Side-chain replacements in a nanobody against a PemK-like protein

This site on a PemK-like protein from Oscillospiraceae mixes hydrophobic side chains with charges of both signs, spread over helix, strands and loops. A binder has to cover the nonpolar surface without stranding polar groups away from water. All structures and binding effects described here are predicted by computation, and none is measured in a laboratory.

Target sequence: MKIWEIWFAKFPFEEDPSIEKERPVIILNVDPLEVLSVKVTSHKIRNEDEYDIAIEHWQEAGLRKPSVARISKAMFLDNNKFEYKIGTLHDDDKVSIFTKYKEYIERNN

Starting nanobody sequence: QVQLQESGGGLVQAGGSLRLSCTYSGQTRRIVKLGWFRQAPGKERETVATIFTLDGSTQYADAVKGRFTISRDNAKDTVYLEMNSLKPEDTAVYYCASLRLVGPGRYEDNWGQGTQVTVSS

Computed backbone of the complex, before any changes:
């Protein structure tokens, strides 16, 4: 696993983290035991979450549908949650997503 | 939880320098941001400087840009604040704090006890 890769992984629900759903995630950092990951969803962008960001080059990244990175749902996942690699983010999407992540963390002070 | 302990505060003349240290321990693996904050008597606590653990990038309050430097030593689990060209206006209790990502969209902050910095003219 490397930064900027997209993997299919078990991701915890916000409301009840003991419940998980398998979904695409973007890897933002890789530590020996844990992987900082951002949730990816194919739901239509609605103005429900100000930190949703469209993955502009979703097809080139290996996703099957137009997809959104949900920055507000970032989480550390254990290595055993990752099933298989889908692809890698396009360079333009790397910059936009990383910038949005830092903005989100700064506001959540 | 994260435990933080500040050191290095004291009394210094205007124009002088100090280096504050903050050691952190406990559940430190999920810290996403570390920072220095200060509170002067009768004022609200304000951000001084922050560092993102992901890429080491830093942010500073306008009042301290060019005079203060935040840095991190991952091997020692320590964050520093180098304070140069100190002014009486910098007199405050300085706090170290951490921000941990504990769930999707859920964060936990932890604070040190603070260290007094007094700048005399």
């Amino acid at each position: 696993m490397k930064i900027w890769e997209i993997w299919f992984a078990k991701f915890p629900f916000e409301e009840d983290p003991s419940i998980e759903k398998e979904r695409p995630v973007i890897i933002l950092n890789v530590d020996p035991l844990e992987v900082l990951s951002v949730k990816v969803t194919s739901h239509k962008i609605r103005n429900e979450d100000e930190y949703d960001i469209a993955i502009e080059h979703w097809q080139e990244a290996g996703l099957r549908k137009p997809s959104v990175a949900r920055i507000s749902k970032a989480m550390f996942l254990d290595n055993n949650k990752f099933e298989y690699k889908i692809g890698t983010l396009h360079d333009d999407d790397k910059v936009s997503i990383f910038t949005k992540y830092k903005e989100y963390i700064e506001r959540n002070n | 939880q994260v435990q933080l302990q500040e050191s290095g505060g004291g009394l210094v003349q205007a124009g002088g320098s100090l280096r504050l240290s903050c050691t952190y321990s406990g559940q430190t693996r999920r810290i996403v941001k570390l920072g220095w904050f200060r509170q002067a008597p009768g004022k609200e606590r304000e951000t001084v400087a922050t560092i993102f653990t992901l890429d080491g990038s830093t942010q500073y309050a306008d009042a301290v840009k060019g005079r203060f430097t935040i840095s991190r030593d991952n091997a020692k689990d320590t964050v520093y604040l180098e304070m140069n060209s100190l002014k009486p206006e910098d007199t405050a209790v300085y706090y170290c704090a951490s921000l941990r990502l504990v769930g999707p969209g859920r964060y936990e902050d932890n604070w040190g006890q603070g260290t007094q910095v007094t700048v005399s003219s």

Numbering is sequential along each chain, with no antibody scheme. Each step is compared with the parent sequence, meaning the best design up to that point.

Step 1. The replacements are V32→W and K33→L in CDR1, and the predicted verdict is a severely impaired binder. In the parent sequence, V32 rests against target F76 and I105, while K33 forms a salt bridge with target E106. The variant cannot be placed reliably, so excess bulk and lost charge are only possible causes.

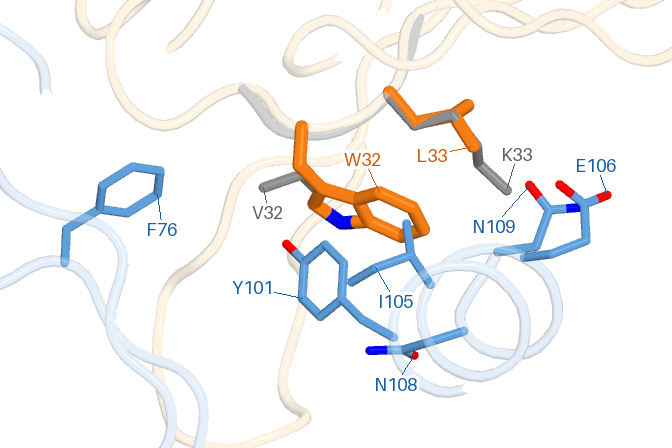
V32→W and K33→L overlaid on the parent pose near target F76, I105 and E106, with old side chains gray, new ones orange and target residues blue. Only one of the repeated predictions is pictured each time, with dashes for its possible hydrogen bonds; the description keeps to bonds found in a majority of the models.

Step 2. With K33→R in CDR1 and G103→R in CDR3, predicted binding outperforms the parent sequence. R33 gives up the lysine's salt bridge but hydrogen-bonds to the backbone of target I105. R103 reaches a target loop that glycine does not, bonding to the E14 backbone and lying against P17. Either arginine could account for the gain, and both are carried forward.

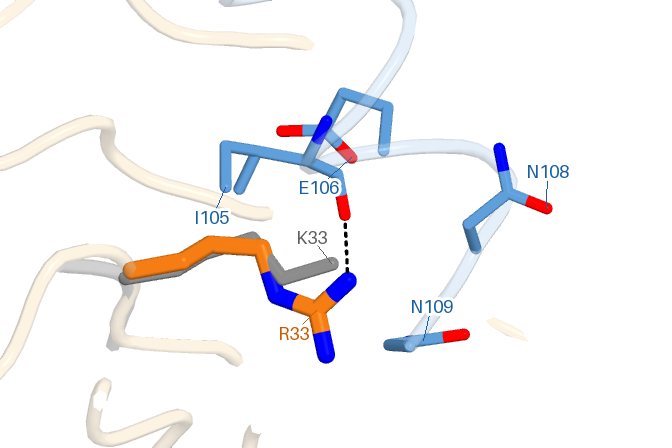
K33→R beside target I105, E106, N108 and N109.

Step 3. Under P104→A in CDR3, interaction with the target is expected to be disfavoured. Proline nestles among target F11, P12, F13, E14 and M75, of which alanine retains only M75. The ring probably fills this largely nonpolar patch in a way a methyl group cannot, and P104 stays.

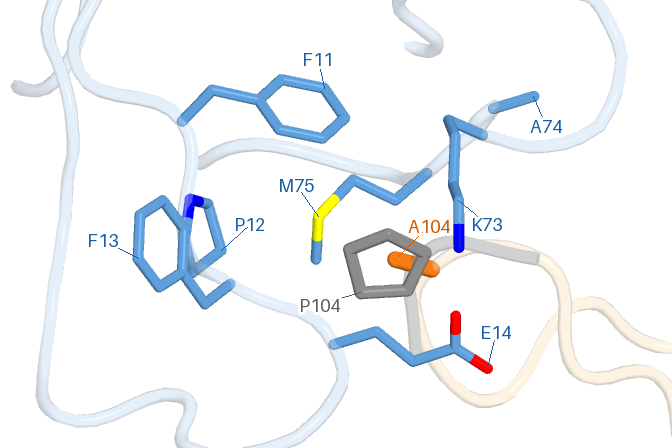
P104→A against target F11, P12, F13, E14 and M75.

Step 4. Assessed with V32→F in CDR1 and Y107→A in CDR3, the binder is predicted to underperform the parent sequence by a wide margin. The pose shifts, and F32 meets the target helix around F98 and Y101, losing valine's contact with target F76. A107 gains a backbone hydrogen bond to target N109 but forfeits tyrosine's packing against target Y104 and I105. Crowding, lost packing or both may be responsible.

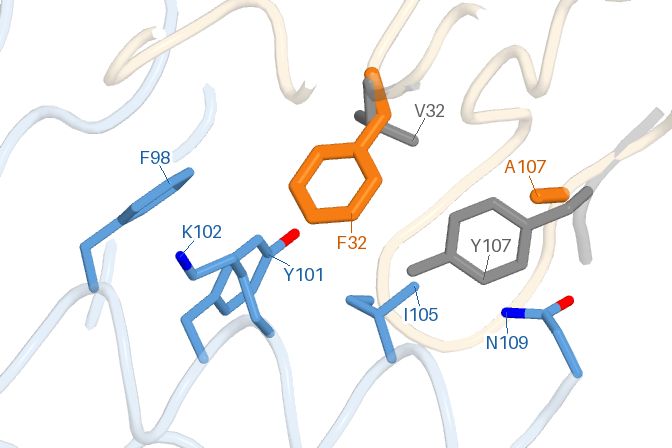
V32→F and Y107→A near target F98, Y101, I105 and N109, with the parent binder overlaid on the new pose.

Step 5. Once D55→E and S57→T are made in CDR2, the modelled grip is far looser than that of the parent sequence. Target K102 loses both its salt bridge to D55 and its hydrogen bond to S57. E55 turns to target I3 and W4, and T57 to target F98. Keeping the negative charge is apparently insufficient without the geometry to engage the lysine.

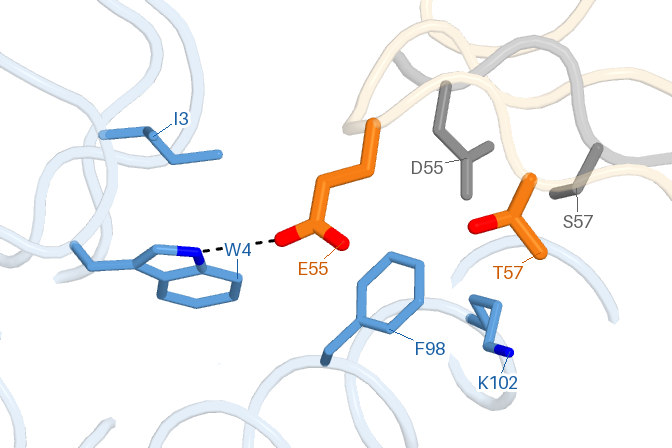
D55→E and S57→T with target I3, W4, F98 and K102.

Step 6. With D55→V in CDR2 and P104→I in CDR3, predicted engagement of the target wanes. V55 still touches target F98 but cannot pair with target K102. I104 keeps much of proline's patch and adds target K73, yet loses target P12 and F13. Either replacement could explain the decline.

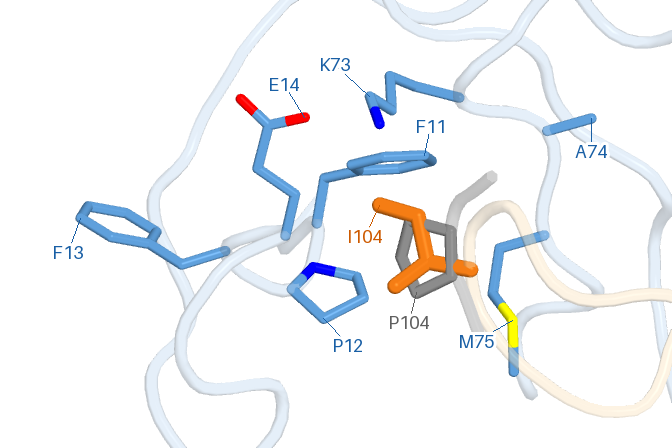
P104→I among target F11, P12, F13, K73 and M75.

Step 7. For R29→Y in CDR1 with L99→Y in CDR3, the computed verdict is an impaired binder. R29 lies against target L33, whereas Y29 only grazes target E34. Y99 touches target N109, as leucine does. Removing a positive charge near an acidic residue may be the cost, although neither replacement is tested alone.

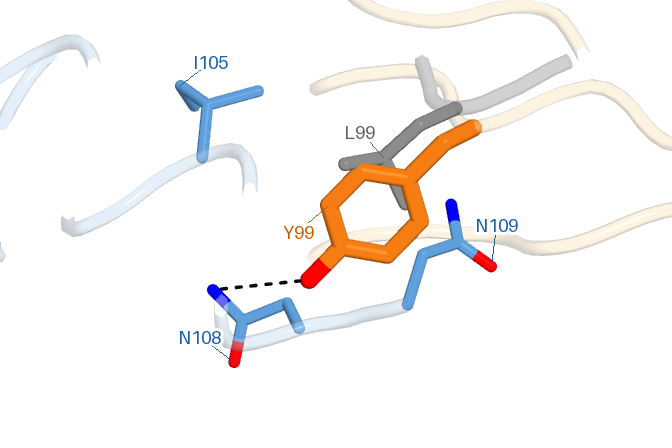
L99→Y near target I105, N108 and N109.

Step 8. The F52→L variant's predicted binding surpasses that of the parent sequence. This CDR2 position faces the target helix, where leucine keeps K102 and I105, releases F98 and Y101, and adds E106. A smaller aliphatic side chain may seat more comfortably here, though the contacts alone do not explain the gain. L52 is carried forward.

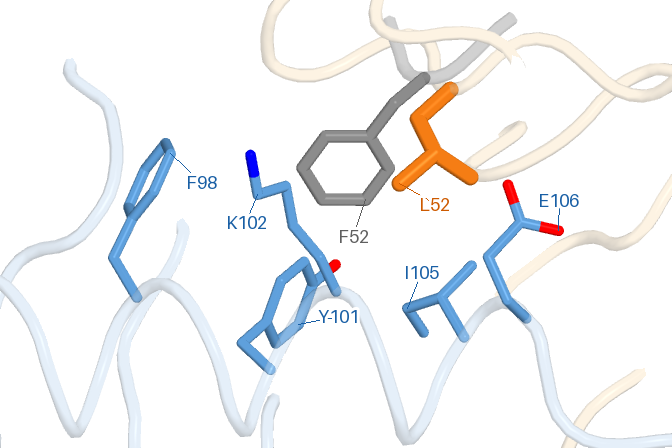
F52→L facing target F98, Y101, K102, I105 and E106.

Step 9. Under the reversion R103→G in CDR3, the computed interaction is essentially unaffected. Arginine's contacts with target E14 and P17 disappear, but binder R106 takes over the hydrogen bond to the E14 backbone. R103 thus seems dispensable, which tentatively points to R33 as the source of the gain in step 2. The parent sequence keeps R103.

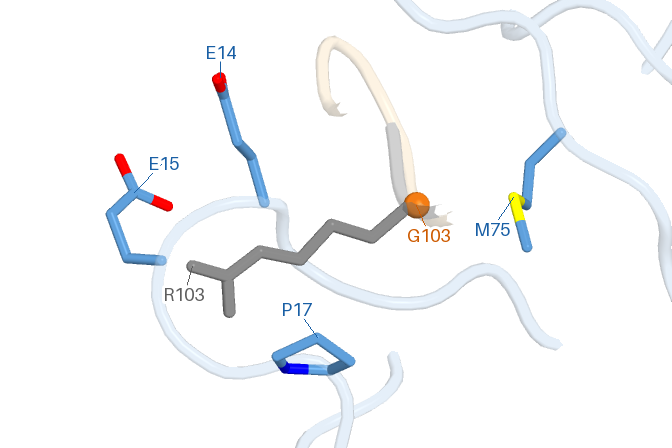
R103→G near target E14, E15, P17 and M75.

Step 10. Assessed with L54→I in CDR2 and Y107→K in CDR3, the binder is predicted to outperform the parent sequence. I54 stays against target F98 and Y101 and trades polar target N29 for nonpolar L28. K107 still touches target Y104 and forms backbone-mediated hydrogen bonds with target Y104, R107 and N109. Binder R33 also gains bonds to target E106 and N108. Better hydrophobic matching and a richer polar network at the helix end may each help, and both replacements are adopted.

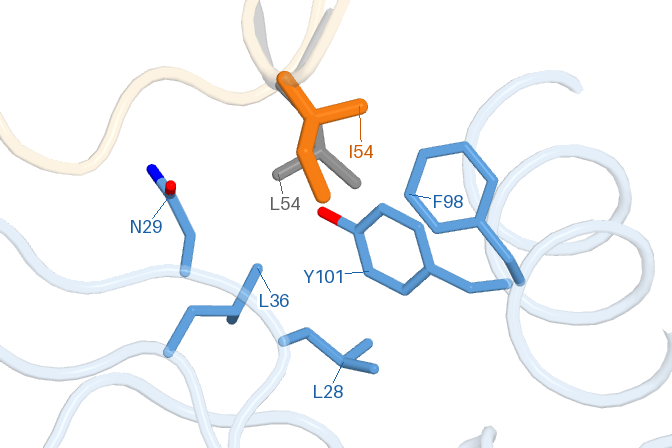
L54→I among target L28, N29, L36, F98 and Y101.

Step 11. Once D55→N is made in CDR2, the binder is expected to hold the target far more loosely. The salt bridge to target K102 is lost and the nanobody adopts a different pose, with N55 bonding to the backbone of target S72 and A74. Because asparagine is nearly the same size as aspartate, this single replacement suggests that the charge helps anchor the original pose.

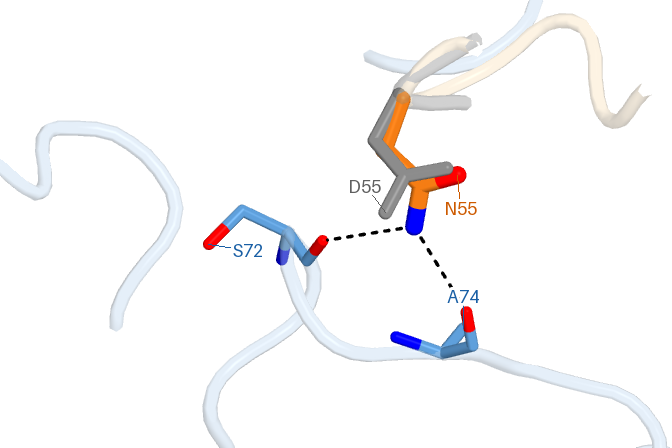
D55→N with target S72 and A74, the parent binder overlaid on the new pose.

Step 12. With R33→V in CDR1 and L99→F in CDR3, modelled engagement weakens. Valine still touches target I105 but cannot supply arginine's hydrogen bonds to target I105, E106 and N108. Position 99 moves its contact from target I105 to N109. The lost bonds are a plausible cause, and new polar contacts from binder R30 and K107 do not rescue the variant.

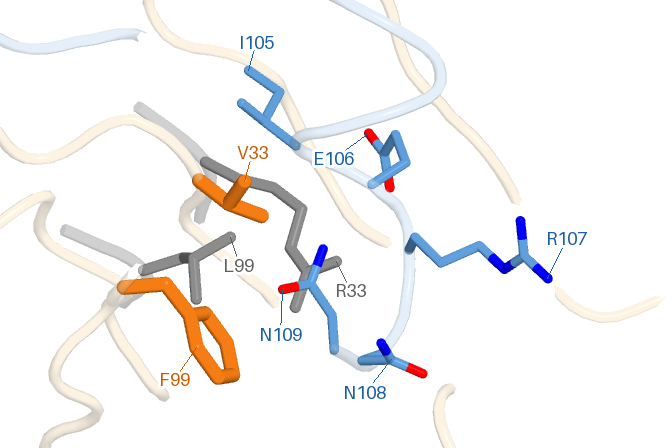
R33→V and L99→F beside target I105, E106, N108 and N109.

Step 13. For D55→R with S57→R in CDR2, the predicted verdict is a greatly impaired binder. No dependable pose emerges, so the new contacts are unknown. Placing arginines where D55 pairs with target K102 probably turns attraction into repulsion.

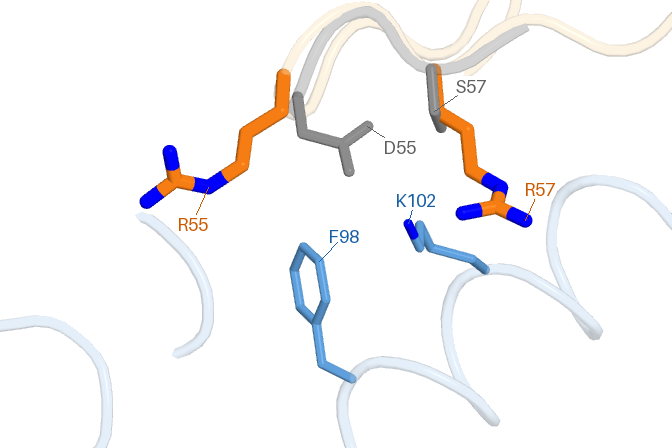
D55→R and S57→R overlaid on the parent pose near target F98 and K102.

Step 14. With R33→Y in CDR1 and I54→M in CDR2, computed binding falls far below that of the parent sequence. Y33 remains against target I105 and E106 without arginine's hydrogen bonds, and binder T47 and T50 lose theirs to target N108 and E106, respectively. M54 extends its reach to target W4 and N29. The broken polar network seems the likelier cause, but methionine may contribute.

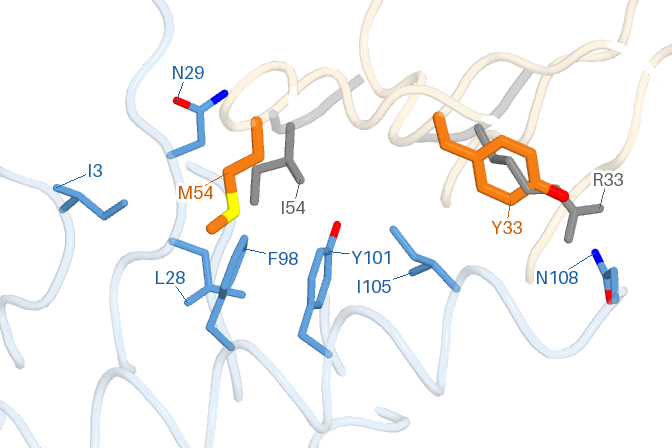
R33→Y and I54→M with target L28, N29, F98, Y101, I105 and N108.

Step 15. Under G105→I in CDR3, the interaction is predicted to be disfavoured. Glycine makes a main-chain hydrogen bond with target S72. Isoleucine exchanges it for contacts with target F11, K73 and M75, while binder R30 and L101 lose touch with M75. Having no side chain probably lets the backbones approach closely.

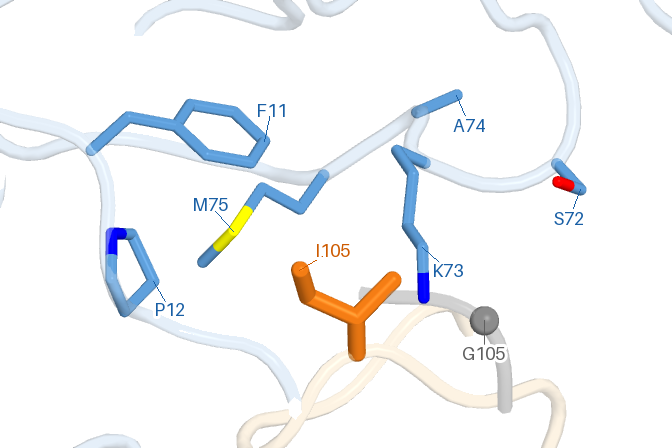
G105→I near target F11, S72, K73 and M75, with the parent binder overlaid on the new pose.

Step 16. Assessed with R103→K in CDR3, the binder is expected to perform like the parent sequence. Lysine preserves the hydrogen bond to the target E14 backbone and the contact with target P17. As in step 9, the position appears tolerant, and R103 is retained.

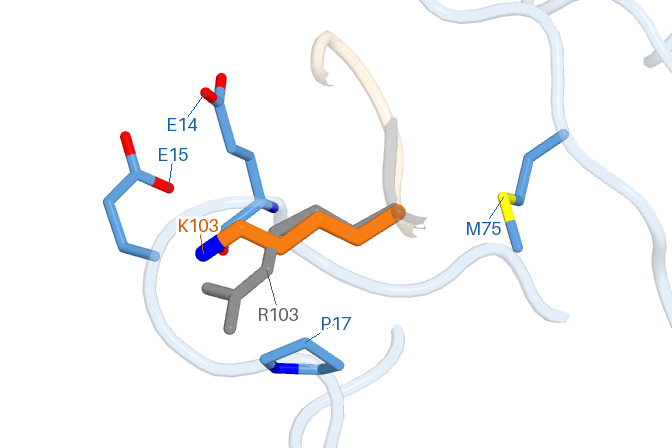
R103→K beside target E14, E15, P17 and M75.

The best design overall carries K33→R, F52→L, L54→I, G103→R and Y107→K. It is predicted to bind far better than the starting nanobody, and its interface is modelled with confidence.

Final sequence: QVQLQESGGGLVQAGGSLRLSCTYSGQTRRIVRLGWFRQAPGKERETVATILTIDGSTQYADAVKGRFTISRDNAKDTVYLEMNSLKPEDTAVYYCASLRLVRPGRKEDNWGQGTQVTVSS

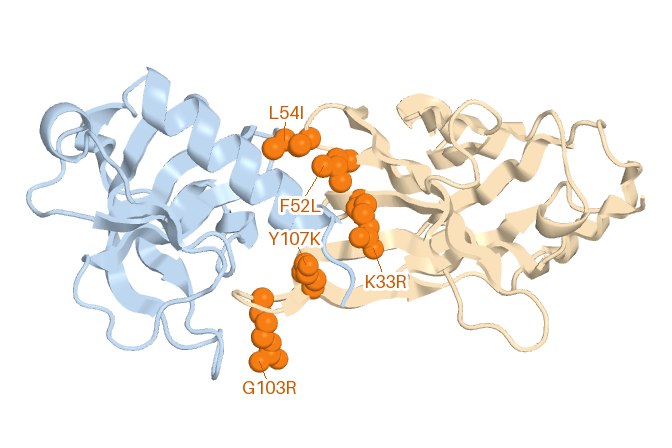
The whole final complex, with the target pale blue, the binder pale orange and side chains that differ from the start as orange spheres.

For this target, the predictions favour a binder that holds the helix with well-placed polar groups. They call for aspartate at binder position 55, opposite target K102, and for long hydrogen-bond donors at the helix end, supplied by R33 and K107. Alongside these they favour modest aliphatic side chains, V32, L52 and I54, over target F76, F98, Y101 and I105. The preferences at binder positions 32, 33, 54 and 107 rest on paired replacements and are less certain.

In CDR3, the predictions favour proline at 104 against target F11, P12 and M75, and glycine at 105 beside target S72, while position 103 accepts arginine, lysine or glycine. They argue against aromatic bulk at binder position 32, hydrophobic side chains at 33, and any replacement that neutralises, reverses or displaces the charge at 55.